User: The target is a bacterial KTSC domain-containing protein: MHLYANSRNSGVISYNIGTDYIVVRFNTGGTYTYSYRKAGIDHVERMKDLAQKGKGLNTYISRFVKDLYD

The starting binder is a nanobody, numbered sequentially: QVQLVESGGALVQPGGSLRLSCAASGFTFGINSMRWYRQAPGKEREWVAGIHFAKNVTSYEDSVKGRFTISRDDARNTVYLQMNSLKPEDTAVYYCAAYTLGRGPWGPLLEYWGQGTQVTVSS

Structure prediction before any mutation:
């Protein structure tokens, strides 16, 4: 797991990037996998970009992929 | 104006091959990805394969890995699904979908669908 750069001001603590998924750990203790199969390649690739940028990932998840985890 | 046209569906024997095409036209924004889905009678539609245009990344559902290949024509908004080693379980209507990003920061992902092409694998 990689530390999310904005973790002090975000609900996201950390993430892990795989080939066809991203794993996101939240400060509530939840850890969720968003895969190409469930969330789609467009969302997963954008989430990878936001995670690596360190900004906007939590907002993206709550707006667009809230229930699209594995 | 926006149109997706699938073609190439046919009746084939188990072990056979087919190549599906999906031509996209009328898009005013660039396409972010194109995907193939399929729906068998009495089942929910399932994702089969996808290609992300900007990142040039392809992906496949586990049951088709090694048998199906998604590709695109760089000169056009057209994608193909090469289907090899076909099985009766691959029988379905195959749908092409295109996804675009809306304007502005955080623009919504918009989806467009074709009408489908029938693939039947039967001995």
């Amino acid at each position: 797991m990689h530390l999310y750069a904005n973790s002090r001001n975000s609900g996201v603590i950390s993430y892990n990037i795989g080939t066809d998924y991203i794993v996101v750990r939240f400060n509530t203790g939840g850890t969720y996998t968003y895969s190409y199969r469930k969330a789609g390649i467009d969302h997963v690739e954008r989430m990878k970009d936001l995670a690596q940028k360190g900004k906007g990932l939590n907002t993206y998840i709550s707006r667009f992929v809230k229930d699209l985890y594995d | 104006q926006v149109q997706l046209v699938e073609s190439g569906g046919a009746l084939v024997q188990p072990g056979g091959s087919l190549r599906l095409s999906c031509a996209a036209s009328g898009f005013t924004f660039g396409i972010n990805s194109m995907r193939w889905y399929r729906q068998a009678p009495g089942k929910e539609r399932e994702w089969v394969a996808g290609i992300h245009f900007a990142k040039n990344v392809t992906s496949y559902e586990d049951s088709v890995k090694g048998r199906f290949t998604i590709s695109r024509d760089d000169a056009r908004n057209t994608v193909y699904l090469q289907m090899n080693s076909l099985k009766p379980e691959d029988t379905a209507v195959y749908y092409c979908a295109a996804y675009t990003l809306g304007r502005g920061p955080w623009g919504p992902l918009l989806e467009y669908w074709g009408q489908g092409t029938q693939v039947t694998v039967s001995s």

All structures and binding outcomes here are computed predictions, not measurements.

Predict how the binder mutations Asn32 to Phe and Ser33 to Met affect complex formation.

Reply: Complex formation is predicted to be strongly disfavoured. Both original CDR1 residues hydrogen-bond to target Asp42, and the variant has no reliable pose. Hydrophobic side chains probably suit that carboxylate poorly, though neither mutation can be blamed individually. The starting design remains the reference.

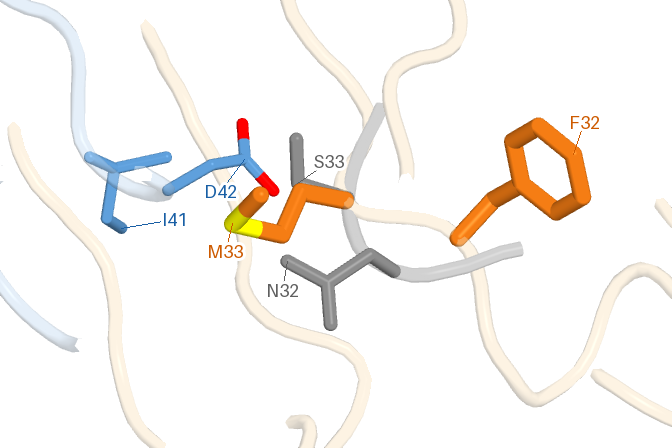
Asn32 to Phe and Ser33 to Met on the reference pose near target Ile41 and Asp42, with old side chains gray, new ones orange and target residues blue. Each close-up shows one of several predicted models, with close polar atoms joined by dashes; the text follows the consensus of the predictions, so the two can differ.

User: What would you expect Asn32 to Lys to do to binding strength?

Reply: Probably weaken it greatly. Lysine might seem a natural partner for target Asp42, but no convincing complex emerges. This suggests that asparagine's short hydrogen-bonding reach matters more here than positive charge.

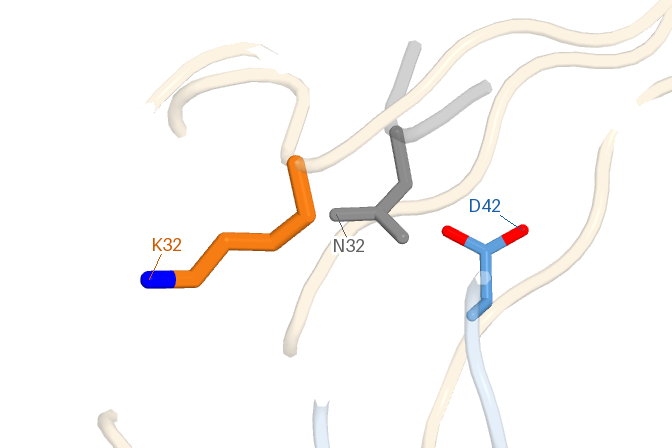
Asn32 to Lys beside target Asp42.

User: Which direction does binding move with His52 to Asn?

Reply: Sharply downward, by prediction. This CDR2 histidine rests against target Ile41 and Glu45, whereas the variant cannot be placed with confidence. Asparagine may be too small to replace the ring's packing.

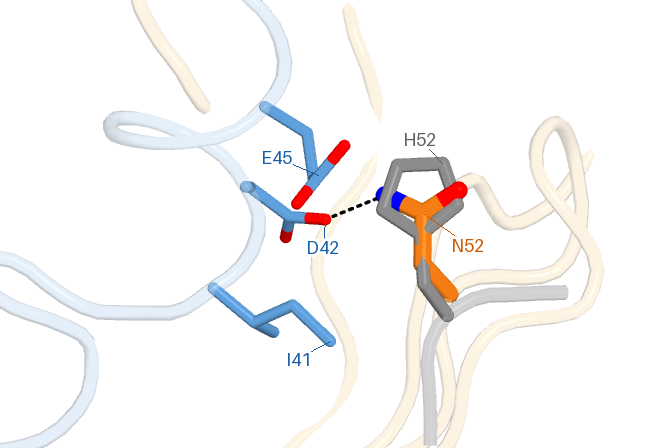
His52 to Asn near target Ile41, Asp42 and Glu45.

User: Predict the effect of Val57 to Tyr on complex formation.

Reply: It is predicted to be heavily disfavoured. The CDR2 valine lies against target Tyr36, and the mutation leaves no dependable binding mode. A large aromatic ring may not fit here.

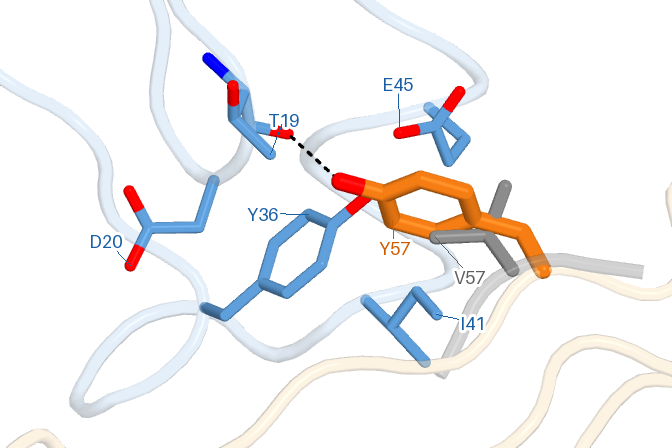
Val57 to Tyr with target Thr19, Asp20, Tyr36, Ile41 and Glu45.

User: What would you expect from Pro108 to Leu, if anything?

Reply: Probably weaker binding. Either residue at this CDR3 position only grazes target Phe64, so the contacts do not explain the predicted loss. Proline may help shape the loop.

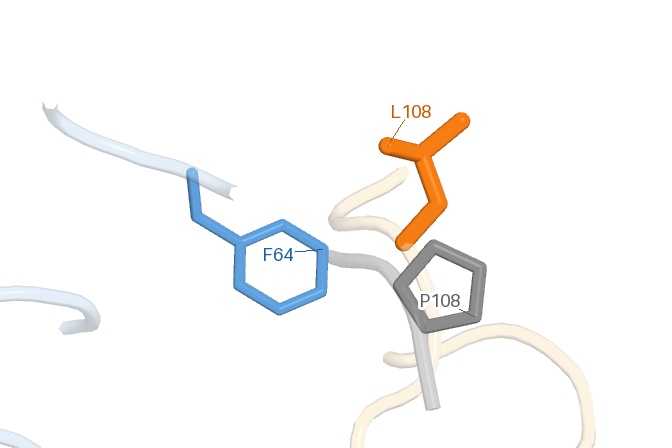
Pro108 to Leu beside target Phe64.

User: Which way does binding move with Lys55 to Arg plus Ser59 to Ile?

Reply: Far downward, in the prediction. In CDR2, Lys55 forms salt bridges with target Glu45 and Asp49, and also lies along Glu45 and hydrogen-bonds to its backbone. Binder Ser59 touches target Tyr36. The variant has no trustworthy pose despite keeping the charge, and either mutation could contribute.

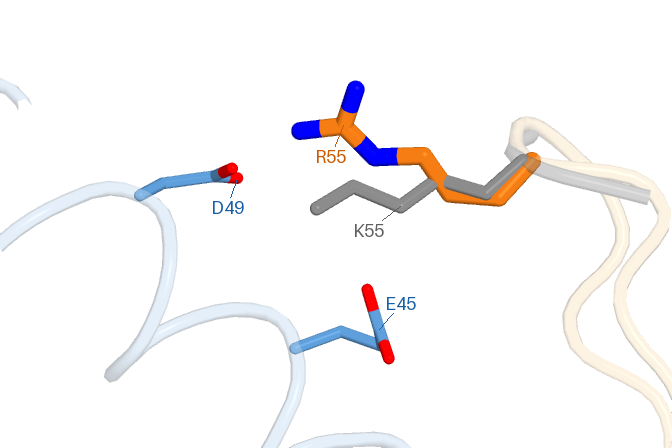
Lys55 to Arg on the reference pose near target Glu45 and Asp49.

User: Predict how Pro105 to Val with Gly107 to Ser affects complex formation.

Reply: Complex formation is predicted to be favoured, and this variant becomes the reference. Neither original CDR3 residue touches the target consistently. Now Val105 brushes target Arg46 and Tyr60, while Ser107 brushes Arg46 and Phe64. Such light contacts suggest that loop shape may also matter, and the credit belongs to the pair.

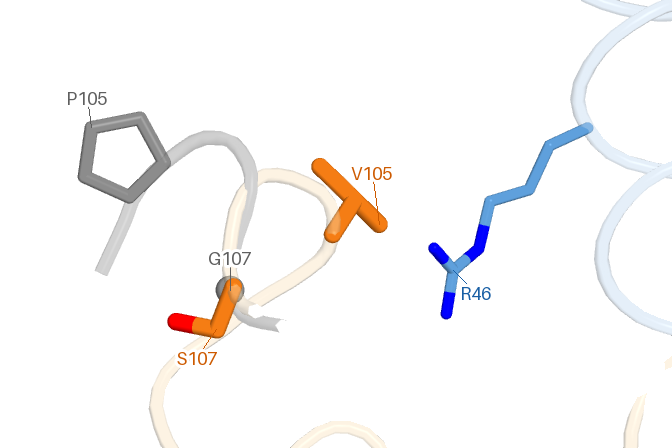
Pro105 to Val and Gly107 to Ser near target Arg46, with the old binder overlaid on the new pose.

User: What would you expect Ser33 to Tyr to do to binding?

Reply: Probably weaken it severely. Serine hydrogen-bonds to target Asp42, but tyrosine gives no credible complex. Its hydroxyl sits at the end of a bulky ring, plausibly overshooting the partner that serine reaches.

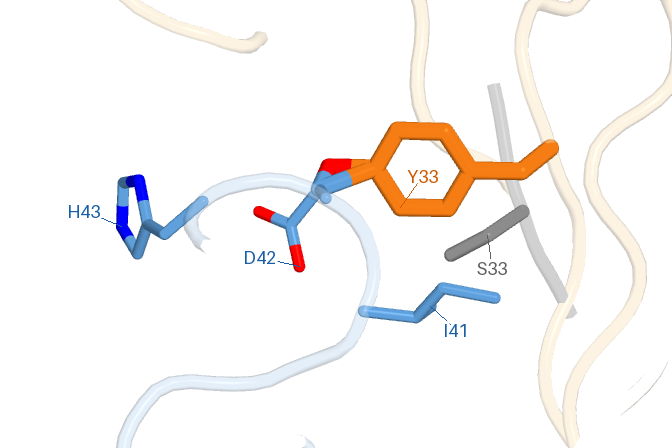
Ser33 to Tyr near target Ile41, Asp42 and His43.

User: Which direction does binding take with Val57 to Thr and Leu109 to Val?

Reply: Steeply downward, as modelled. In the reference, Val57 lightly touches target Tyr36 and Ile41, while CDR3 Leu109 sits against target Asp42 and His43. The variant's placement is uncertain. Added polarity at 57, shorter reach at 109, or both could be responsible.

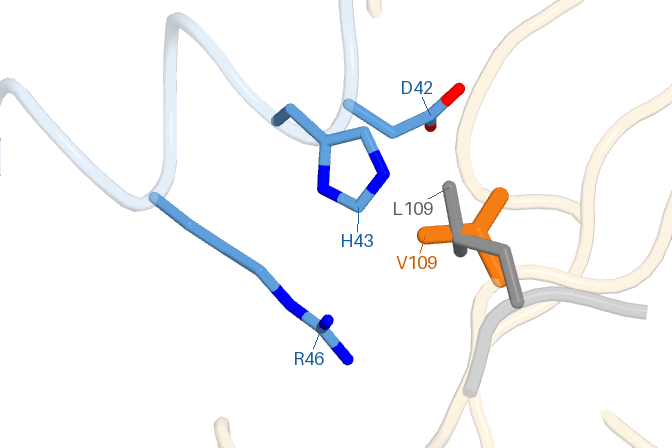
Leu109 to Val near target Asp42, His43 and Arg46.

User: Predict the outcome of Lys55 to Asn together with Val105 to Trp.

Reply: Complex formation is predicted to be greatly disfavoured, with no reliable pose. Neutral asparagine cannot keep lysine's salt bridges to target Glu45 and Asp49, and tryptophan adds bulk where valine only skims target Arg46 and Tyr60. Their effects cannot be separated.

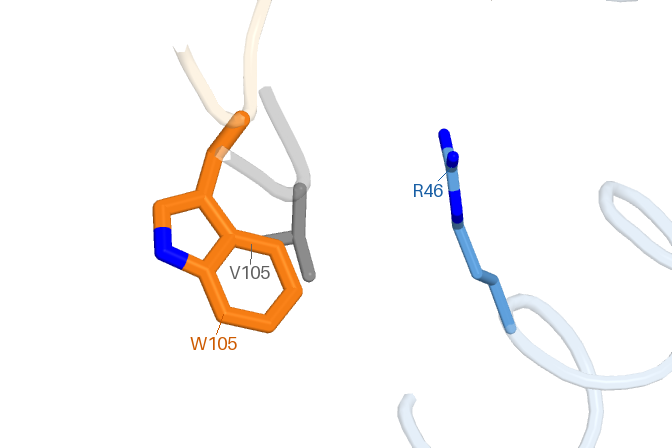
Val105 to Trp on the reference pose near target Arg46.

User: What would you expect Ser59 to Ile to do by itself?

Reply: Probably weaken binding. Isoleucine keeps the contact with target Tyr36 and adds Asp20. Elsewhere, the backbones of binder Gly104 and Ser107 gain hydrogen bonds to target Arg46, and Val105 settles against target Tyr60. However, framework Trp47 loses its packing with target Arg37, and Lys55 its hydrogen bond to the target's Glu45 backbone. The larger residue may shift the binder at a net cost.

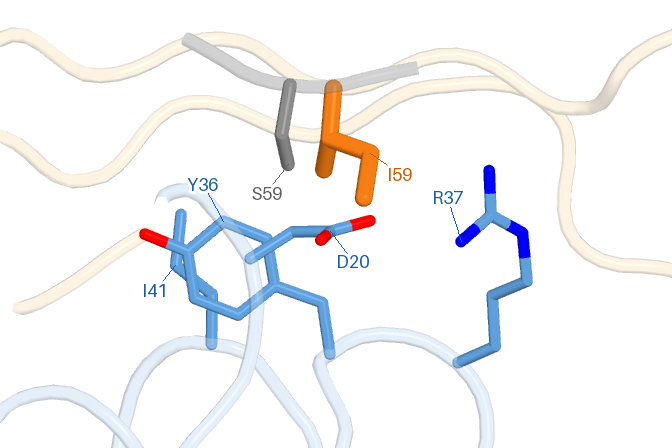
Ser59 to Ile with target Asp20, Tyr36, Arg37 and Ile41.

User: Which way does binding move with Leu101 to Phe?

Reply: Upward, by prediction, making this the new reference. The CDR3 leucine leans on target Arg46, and phenylalanine keeps that contact while also reaching Asp42. Its flat ring may cover more surface and suit the arginine's positively charged group.

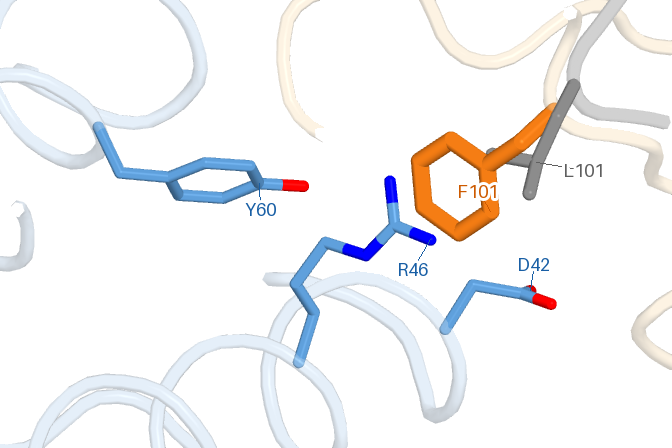
Leu101 to Phe near target Asp42, Arg46 and Tyr60.

User: Predict what His52 to Tyr does to complex formation.

Reply: It is predicted to be disfavoured. Tyrosine retains the packing with target Ile41 and Glu45 and adds Asp42, but binder Lys55 loses both its packing against Glu45 and its hydrogen bond to that backbone. A ring seems better tolerated than asparagine, yet this larger one may displace the lysine.

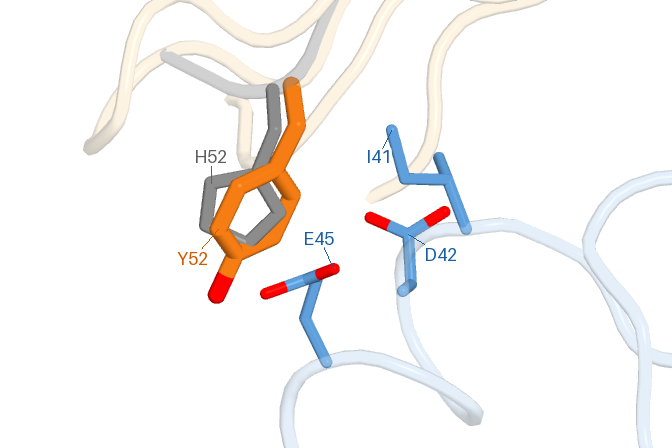
His52 to Tyr near target Ile41, Asp42 and Glu45.

User: What would you expect Trp106 to Phe to do to binding strength, if anything?

Reply: Probably nothing much. Both rings at this CDR3 position lie against target Gly56, Thr59 and Tyr60, with phenylalanine trading Arg63 for Phe64. Either aromatic appears to serve, and the reference keeps tryptophan.

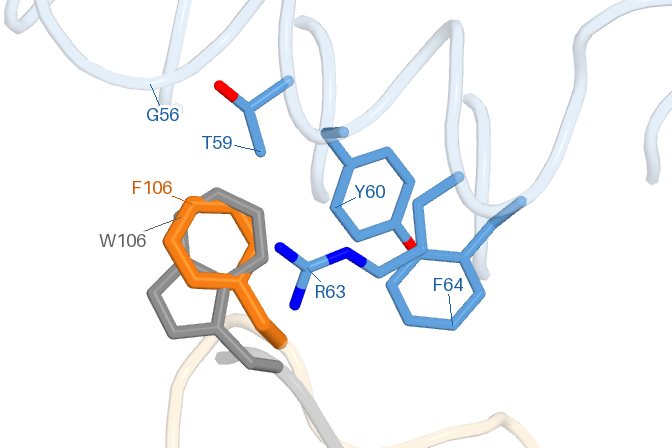
Trp106 to Phe with target Gly56, Thr59, Tyr60, Arg63 and Phe64.

User: Which direction does binding move with Leu109 to Arg?

Reply: Far downward, according to the prediction. Leucine fits against target Asp42 and His43, while arginine yields no convincing pose despite the nearby acid. The position seems to need hydrophobic packing more than charge.

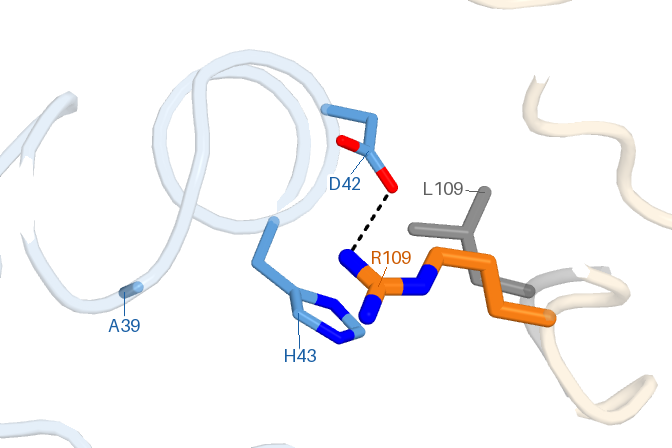
Leu109 to Arg near target Ala39, Asp42 and His43.

User: Predict the effect of Val57 to Ile on complex formation.

Reply: It is predicted to be favoured, and the variant becomes the reference. Valine contacts target Tyr36, whereas isoleucine rests against Ile41 and Glu45. Its extra carbon plausibly reaches that helix without tyrosine's bulk or threonine's polarity.

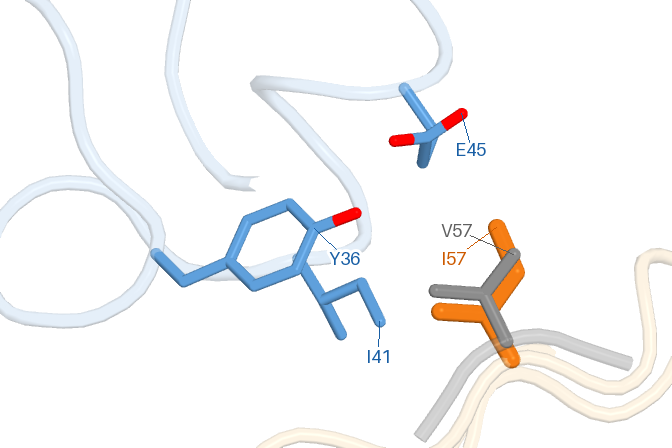
Val57 to Ile near target Tyr36, Ile41 and Glu45.

User: Which design is best overall?

Reply: The one carrying Val57 to Ile, Leu101 to Phe, Pro105 to Val and Gly107 to Ser. It is predicted to bind far better than the start, with a confidently modelled interface.

Its sequence is: QVQLVESGGALVQPGGSLRLSCAASGFTFGINSMRWYRQAPGKEREWVAGIHFAKNITSYEDSVKGRFTISRDDARNTVYLQMNSLKPEDTAVYYCAAYTFGRGVWSPLLEYWGQGTQVTVSS

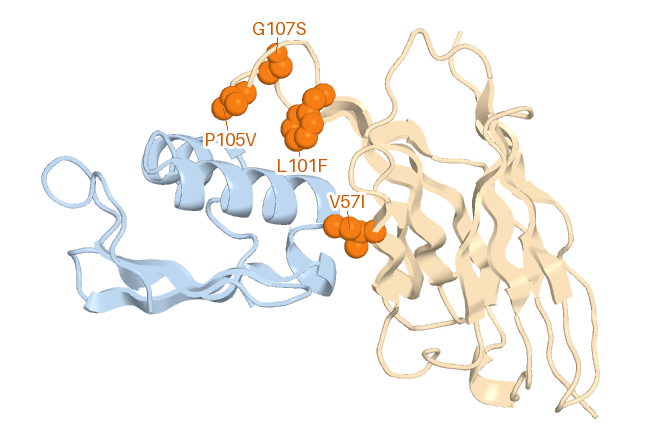
The final complex, with the target pale blue, the binder pale orange and side chains that differ from the start as orange spheres.

User: What does this target want from a binder?

Reply: The predictions favour a close fit around its acidic helix. Target Asp42 takes hydrogen bonds from the binder's short, polar Asn32 and Ser33, a salt bridge from Arg35, and packing from Tyr99, Phe101 and Leu109. Target Glu45 and Asp49 pair with binder Lys55, while the compact ring of His52 and the aliphatic Ile57 cover target Ile41 and Glu45.

On one flank, binder Trp47 and a small Ser59 meet target Tyr36. On the other, an aromatic at binder position 106 covers target Gly56, Thr59 and Tyr60, Val105 meets target Leu50, and the Gly104 backbone hydrogen-bonds to target Arg46. Binder Val105 and Ser107 are favoured as a pair, and proline is preferred to leucine at 108. The roles of Arg35, Trp47, Tyr99 and Gly104 rest on modelled contacts alone.

The predictions argue against bulk at binder positions 33 and 59, tyrosine at 57, asparagine or tyrosine at 52, and positive charge at 32 or 109. Replacing Lys55 also looks risky, though it changes only alongside other mutations. They favour modest hydrophobic growth at 57 and 101 that preserves the polar contacts to Asp42 and the lysine's salt bridges.